Q: How can an antibody grip a site that mixes oily helix surfaces, charged side chains and exposed loop backbone? The target is a Bacillota sulfate transporter/antisigma-factor antagonist STAS protein.

Target: MLNIKTERQKGKISFSLSGQFDMGTADILEDAVENEDLTGVQSIAFVLSKLEFIDSTGIGELIKYYRKFAGQGITMELINENPEIEEVLELIGVREIMAEN

Starting Fv: VH: EVQLVQSGGDLVQPGGSLRLSCAVSGFDDDINAMTWVRQAPGRGLEWVSLIFLETNKNYADSVKGRFTISRDNSKNTLYLQMNSLRVEDTAVYYCARVHISTRGRAYFDYWGQGTLVTVSS VL: DIQMTQSPSALSASVGDRVTITCQASQDISKYLNWYQQKPGKAPKLLIYDASKLYTGVPSRFSGGGSGTDFTFTISSLQPEDIATYYCHQFHGNQATFGQGTKVELK

Modelled complex:
Amino acid sequence: MLNIKTERQKGKISFSLSGQFDMGTADILEDAVENEDLTGVQSIAFVLSKLEFIDSTGIGELIKYYRKFAGQGITMELINENPEIEEVLELIGVREIMAEN
Amino acid sequence: EVQLVQSGGDLVQPGGSLRLSCAVSGFDDDINAMTWVRQAPGRGLEWVSLIFLETNKNYADSVKGRFTISRDNSKNTLYLQMNSLRVEDTAVYYCARVHISTRGRAYFDYWGQGTLVTVSS
Amino acid sequence: DIQMTQSPSALSASVGDRVTITCQASQDISKYLNWYQQKPGKAPKLLIYDASKLYTGVPSRFSGGGSGTDFTFTISSLQPEDIATYYCHQFHGNQATFGQGTKVELK
């Protein structure tokens, strides 16, 4: 099960993810993002610190959003304090992709 | 639905070069990880190379310096450039999708049909 | 590199027999071992992941178990369509290793 808490402040939206982020739950994130009006939004954060699990599908969704938001001029951050999640992000090279532009 | 369609297999001489392609369709998202696995005639499976995204590329020792894995996200296509080919590189080459998760666990769940590379004088 | 050793390398069995194949890793890989089936002239097919979990659409006569370094793969009642070569597989440190395979034939 994936749970998302959305917080909105001046020019910024933050999505805090908890639980399982995989093929069976990817559409929950898609729905949460789709429900937000991005007009005037300058930055978006995904907070991963409380995720228990992420796989290739979940990671693919994050990269898809990174590329989409970069094309719209919106800065995206991944905020994470869970070392097991960070290990797989570094292994795949997600941080490197996001640092390139 | 999901399909991995391979091409580029051929007969080449030792020292020659060949590029294999694996065209991917039917996935909802961008492909995060892909791999090449080969099988010499009458032999077992041997892992060749793996790519995460476009930045993290890994190779078996037997092919390092001679083979290059790459992908083109705009065409959803995986490539294997094979240079300085040797007789022992003769095999059916498979591409596959890598499913990876927390703690770096992985398995290969979708496979191409295989393409034969023969290296012979 | 982690070495994967399967036993036996080949076996013959009759339809309805219970078939067991073992796989030994050269170091502890927890439960992160997969099993593949390959029929002649075909690509491998994933059957089992994480030592014991059946992949989608795989018949329940297939099962797996073990952890650490010693793993088993079982066909509870061999069917004619199960004639194939079976491979164990692990992934560690951006590297993958397959066992040498076990060929299952009809007696």

A: It has to cover the nonpolar surface while finding partners for the polar groups it buries. All structures and outcomes here come from computed predictions of the interface, not from measurement. Numbering runs sequentially along each chain; antibody residues are marked heavy or light, and the rest are the target's.

Q: What do heavy T102D and R103E do in CDR-H3?

A: The mutant ranks far worse, and its placement is uncertain. Originally, heavy T102 hydrogen-bonds to the target's I54 backbone and heavy R103 forms a salt bridge with E84. Two acids there probably repel that glutamate.

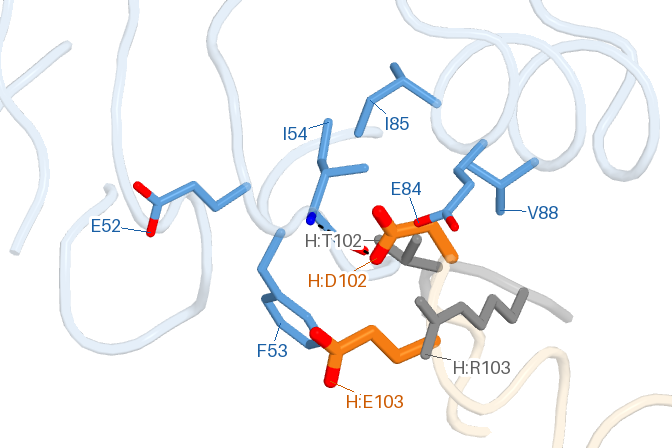
Heavy T102D and R103E near target I54 and E84, with old side chains gray, new ones orange and target residues blue. Here and below, any dashes link polar atoms that lie close in one sampled model; the text counts only contacts that most of the models share.

Q: And heavy D30G with I100F?

A: The pair is predicted to be neutral and is not kept. Glycine loses a salt bridge to target R67. Phenylalanine retains the backbone's hydrogen bonds to S56 and trades L91 packing for S56 and I59. Opposing effects could be cancelling.

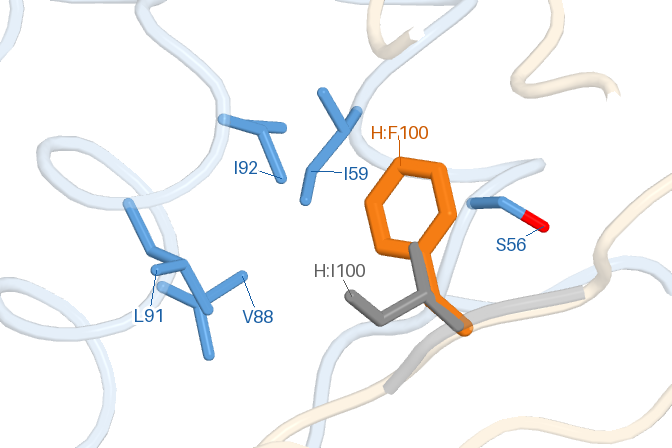
Heavy I100F beside target S56, I59, V88 and I92.

Q: What about heavy L53I and S101M?

A: This mutant ranks better and becomes the working design. In CDR-H2, isoleucine still meets target I92 and I97, exchanging I63 for G93. Methionine lies against F53 and D55, as serine does, perhaps covering the aromatic ring more fully. Neither mutation can be credited alone.

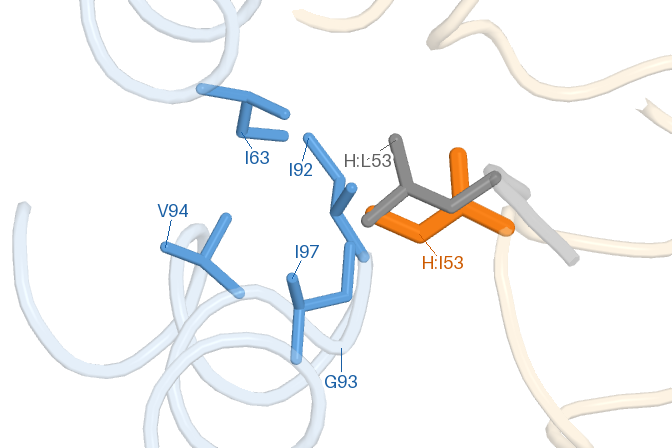
Heavy L53I among target I63, I92, G93 and I97.

Q: How do heavy I53Q and H99K fare?

A: They are predicted to diminish binding sharply. Lysine gains a salt bridge with target D55 and a hydrogen bond to T57, but glutamine loses I92 and G93. A polar amide may suit that greasy patch poorly.

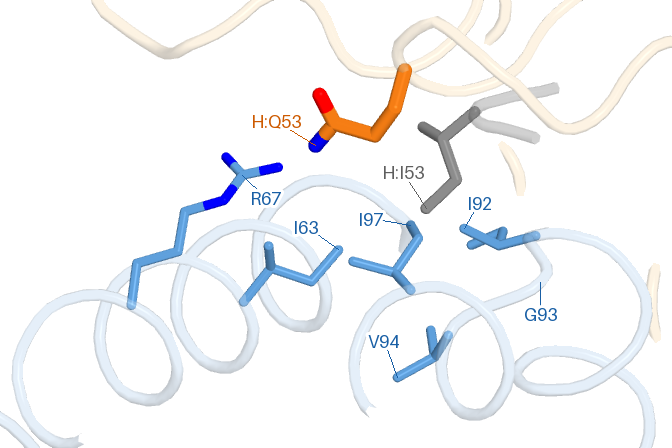
Heavy I53Q near target I92, G93 and I97.

Q: What happens with heavy N56I, T102A and R103K?

A: The combination ranks far worse. Isoleucine replaces hydrogen bonds to the target's E90 and L91 backbone with packing on I92 and G93. Alanine keeps the main-chain bond to I54 but loses the hydroxyl's bond and the packing on F53 and E84. Lysine preserves the E84 salt bridge, so the missing hydrogen bonds may matter more.

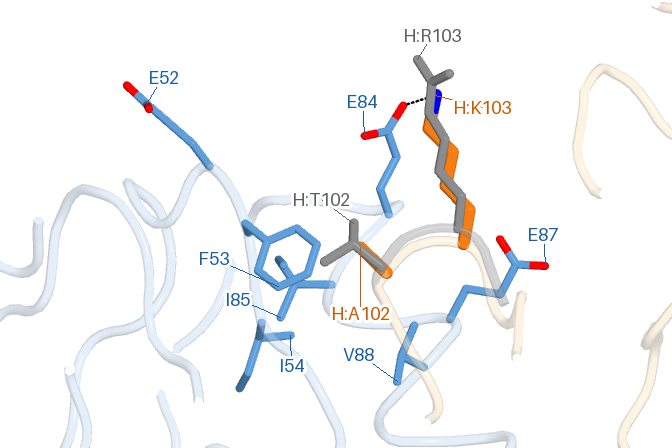
Heavy T102A and R103K beside target F53, I54 and E84.

Q: And heavy N56D and I100L with light N94H?

A: These are predicted to be very harmful. Leucine adds contact with target V88 and L91, and histidine settles against L91. Aspartate, however, cannot donate asparagine's hydrogen bonds to the E90 and L91 backbone, a plausible cost.

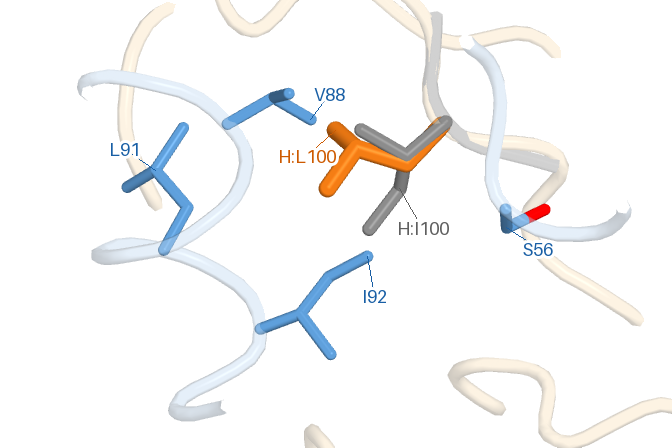
Heavy I100L near target S56, V88, L91 and I92.

Q: What comes of heavy T102S and R103I?

A: The mutant ranks worse. Serine loses the bonds to target I54 and only grazes V88, while isoleucine rests on L91 and offers E84 no charge. The loop appears to lose neighbouring anchors.

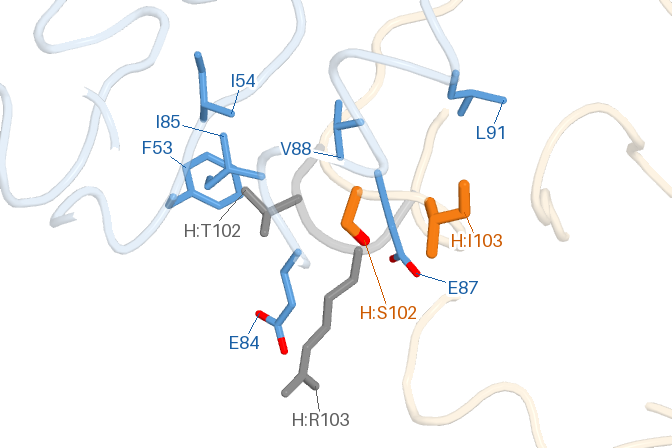
Heavy T102S and R103I with target I54, E84, V88 and L91.

Q: How about heavy I31S and R103L?

A: They are predicted to be strongly deleterious. In CDR-H1, the small serine meets target G60 instead of I63 and R67. Leucine still touches E84 but cannot form a salt bridge. Either loss could contribute.

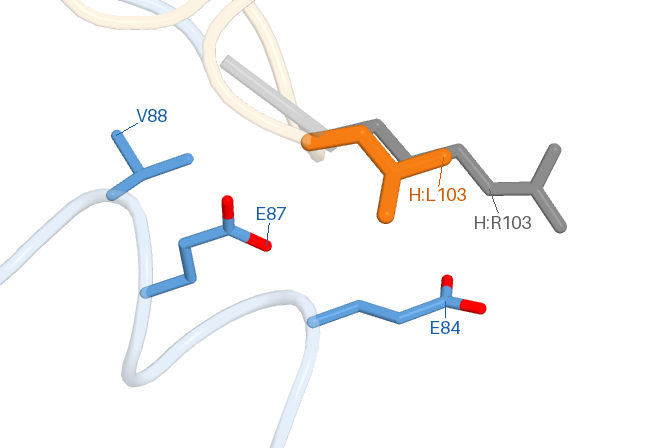
Heavy R103L near target E84, E87 and V88.

Q: What of heavy I53L, H99N and G104L?

A: They are predicted to be harmless, though the working design stays as it is. The restored leucine matches isoleucine's contacts, and asparagine keeps a hydrogen bond to target D55 while adding one to the S56 backbone. Heavy L104 finds no lasting partner. Heavy T102 loses its I54 bonds, perhaps offset by new packing from heavy D29 and D30.

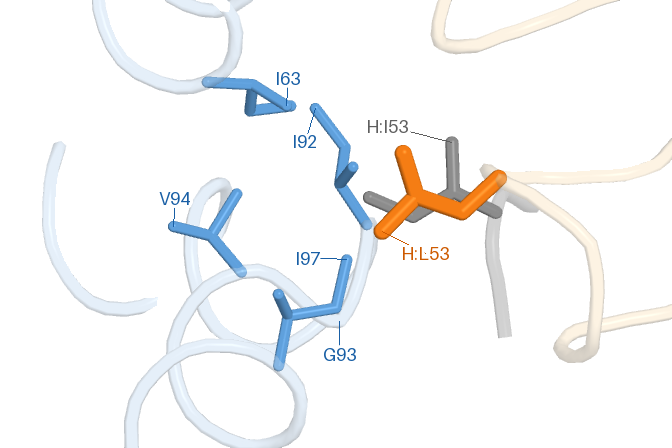
Heavy I53L beside target I92, G93 and I97.

Q: And heavy I31S, I53L and H99P?

A: This mutant ranks far worse, with no reliable binding geometry. Proline cannot reproduce histidine's hydrogen bond to target D55 and may distort the loop, while serine removes bulk near I63. The leucine, tolerated earlier, is a less likely cause.

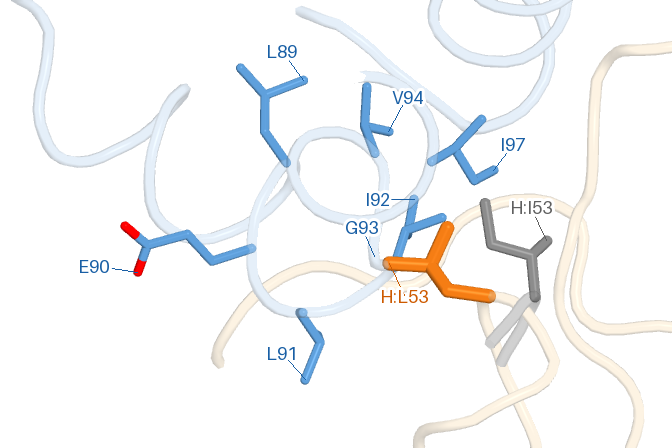
Heavy I53L, laid onto the earlier design's pose, near target I92 and I97.

Q: What do heavy I31F and G104A do?

A: They are predicted to diminish binding greatly. Phenylalanine keeps target I63 and trades R67 for G60 and I92; alanine loses glycine's glancing contacts. Heavy T102 also loses F53 and its main-chain bond to I54, but a neutral mutant shares those losses, so the contacts leave this result unexplained.

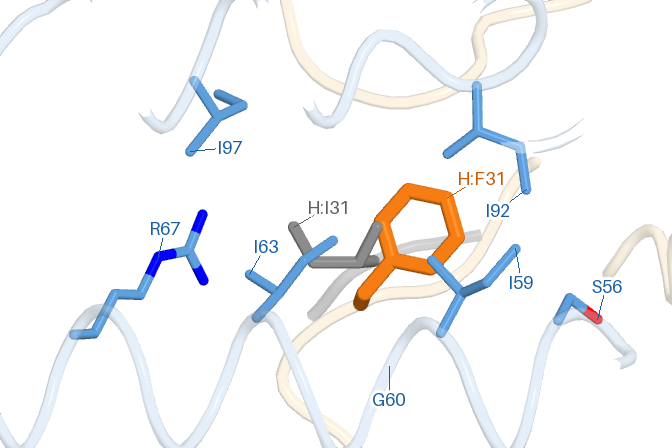
Heavy I31F among target G60, I63, R67 and I92.

Q: How about heavy E54D and V98P with light N94K?

A: They are predicted to boost binding, and all join the working design. The glutamate sits near target E96 and E100, whereas the shorter aspartate rests on G93 and I97, probably easing repulsion. Proline, like valine, only brushes S56 but may stiffen CDR-H3. Lysine firms up CDR-L3's faint contact with L91, although heavy N56 loses its bond there. The individual contributions are unresolved.

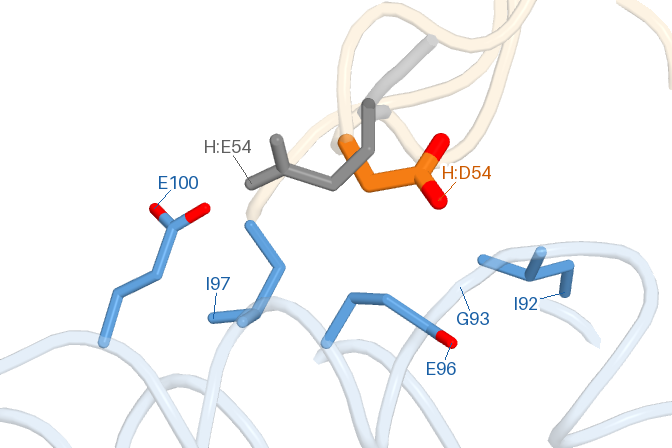
Heavy E54D near target G93, E96, I97 and E100.

Q: What follows from heavy D54R, P98A and R103K?

A: The mutant ranks far worse. Arginine gains a salt bridge to target E100, lysine keeps the one to E84, and alanine still skims S56. Heavy N32, however, loses S56 and I92, which may outweigh the new charge pair.

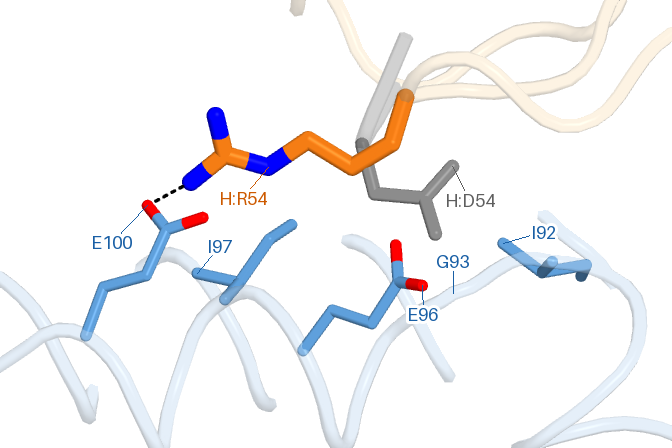
Heavy D54R beside target E96, I97 and E100.

Q: And heavy D29T, F52W and T102S?

A: Together they are predicted to be highly deleterious. Threonine gives up target G60, tryptophan keeps L91 and I92, and serine retains the I54 bonds while shifting from E84 to F53. Heavy N32 again loses S56 and I92, suggesting an indirect cost.

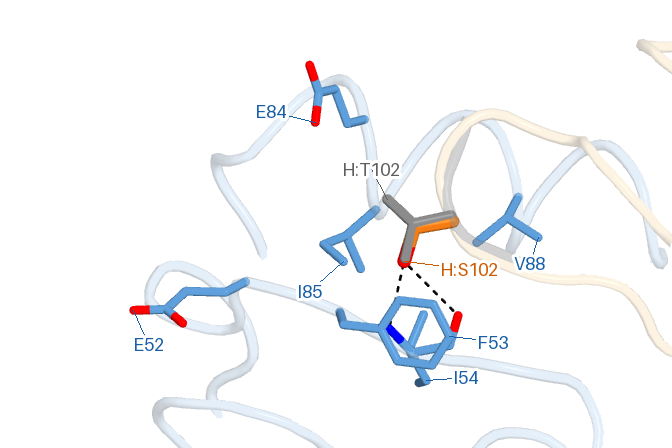
Heavy T102S near target F53, I54 and E84.

Q: What about heavy N32G and G104R?

A: The pair ranks far worse and cannot be placed with confidence. Glycine removes the side chain that bonds to target S56 and touches I92. Arginine may crowd the spot where heavy G104 skims V88 and L91, though leucine is tolerated there.

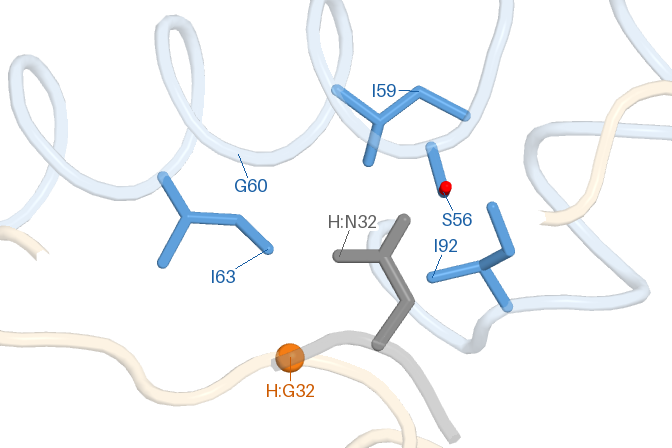
Heavy N32G beside target S56 and I92.

Q: How do heavy I100N and R103Y fare?

A: They are predicted to be severely harmful, leaving no dependable model of the complex. Asparagine puts a polar group where isoleucine meets target I92, and tyrosine removes the charge paired with E84. Both plausibly hurt.

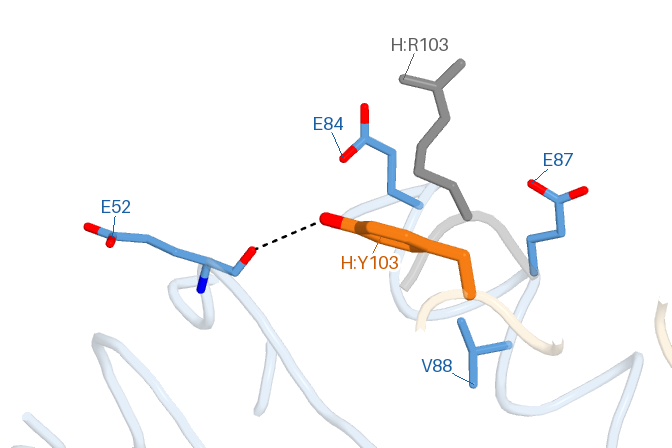
Heavy R103Y near target E84, E87 and V88.

Q: Which design ranks best overall?

A: The one carrying heavy L53I, E54D, V98P and S101M with light N94K. It ranks far better than the start, and its interface is confidently predicted.

Final Fv: VH: EVQLVQSGGDLVQPGGSLRLSCAVSGFDDDINAMTWVRQAPGRGLEWVSLIFIDTNKNYADSVKGRFTISRDNSKNTLYLQMNSLRVEDTAVYYCARPHIMTRGRAYFDYWGQGTLVTVSS VL: DIQMTQSPSALSASVGDRVTITCQASQDISKYLNWYQQKPGKAPKLLIYDASKLYTGVPSRFSGGGSGTDFTFTISSLQPEDIATYYCHQFHGKQATFGQGTKVELK

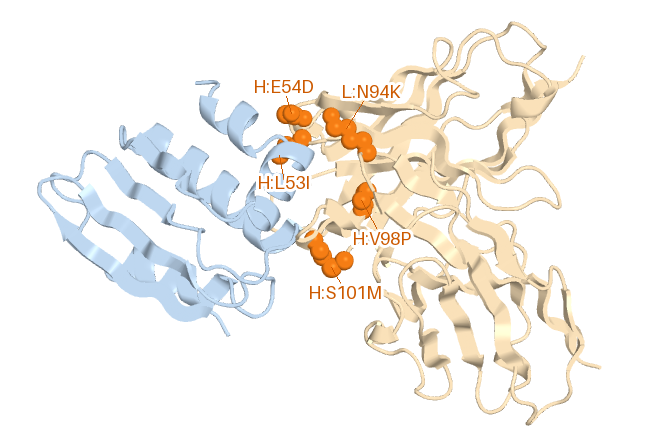
The final complex, with the target pale blue, the binder pale orange and side chains that differ from the start as orange spheres.

Q: So what does this target want from a binder?

A: The predictions favor a CDR-H3 that pairs with the target backbone at I54 and S56. That means a hydrogen-bonding heavy 99 facing target D55, nonpolar heavy 100 and 101 against target I92 and F53, threonine at heavy 102, and arginine at heavy 103 opposite target E84.

Around that loop, they favor hydrophobic heavy 52 and 53 over the target's I63, L91, I92 and I97, a short aspartate at heavy 54, and light K94 against target L91. They also favor keeping heavy I31, N32 and N56.

Mutants tend to rank worse when they put acids near target E84, place polar groups on the oily patch or break heavy N32's contacts, and an added salt bridge is no guarantee of improvement. Because the mutations come in groups, each single-position preference remains an inference.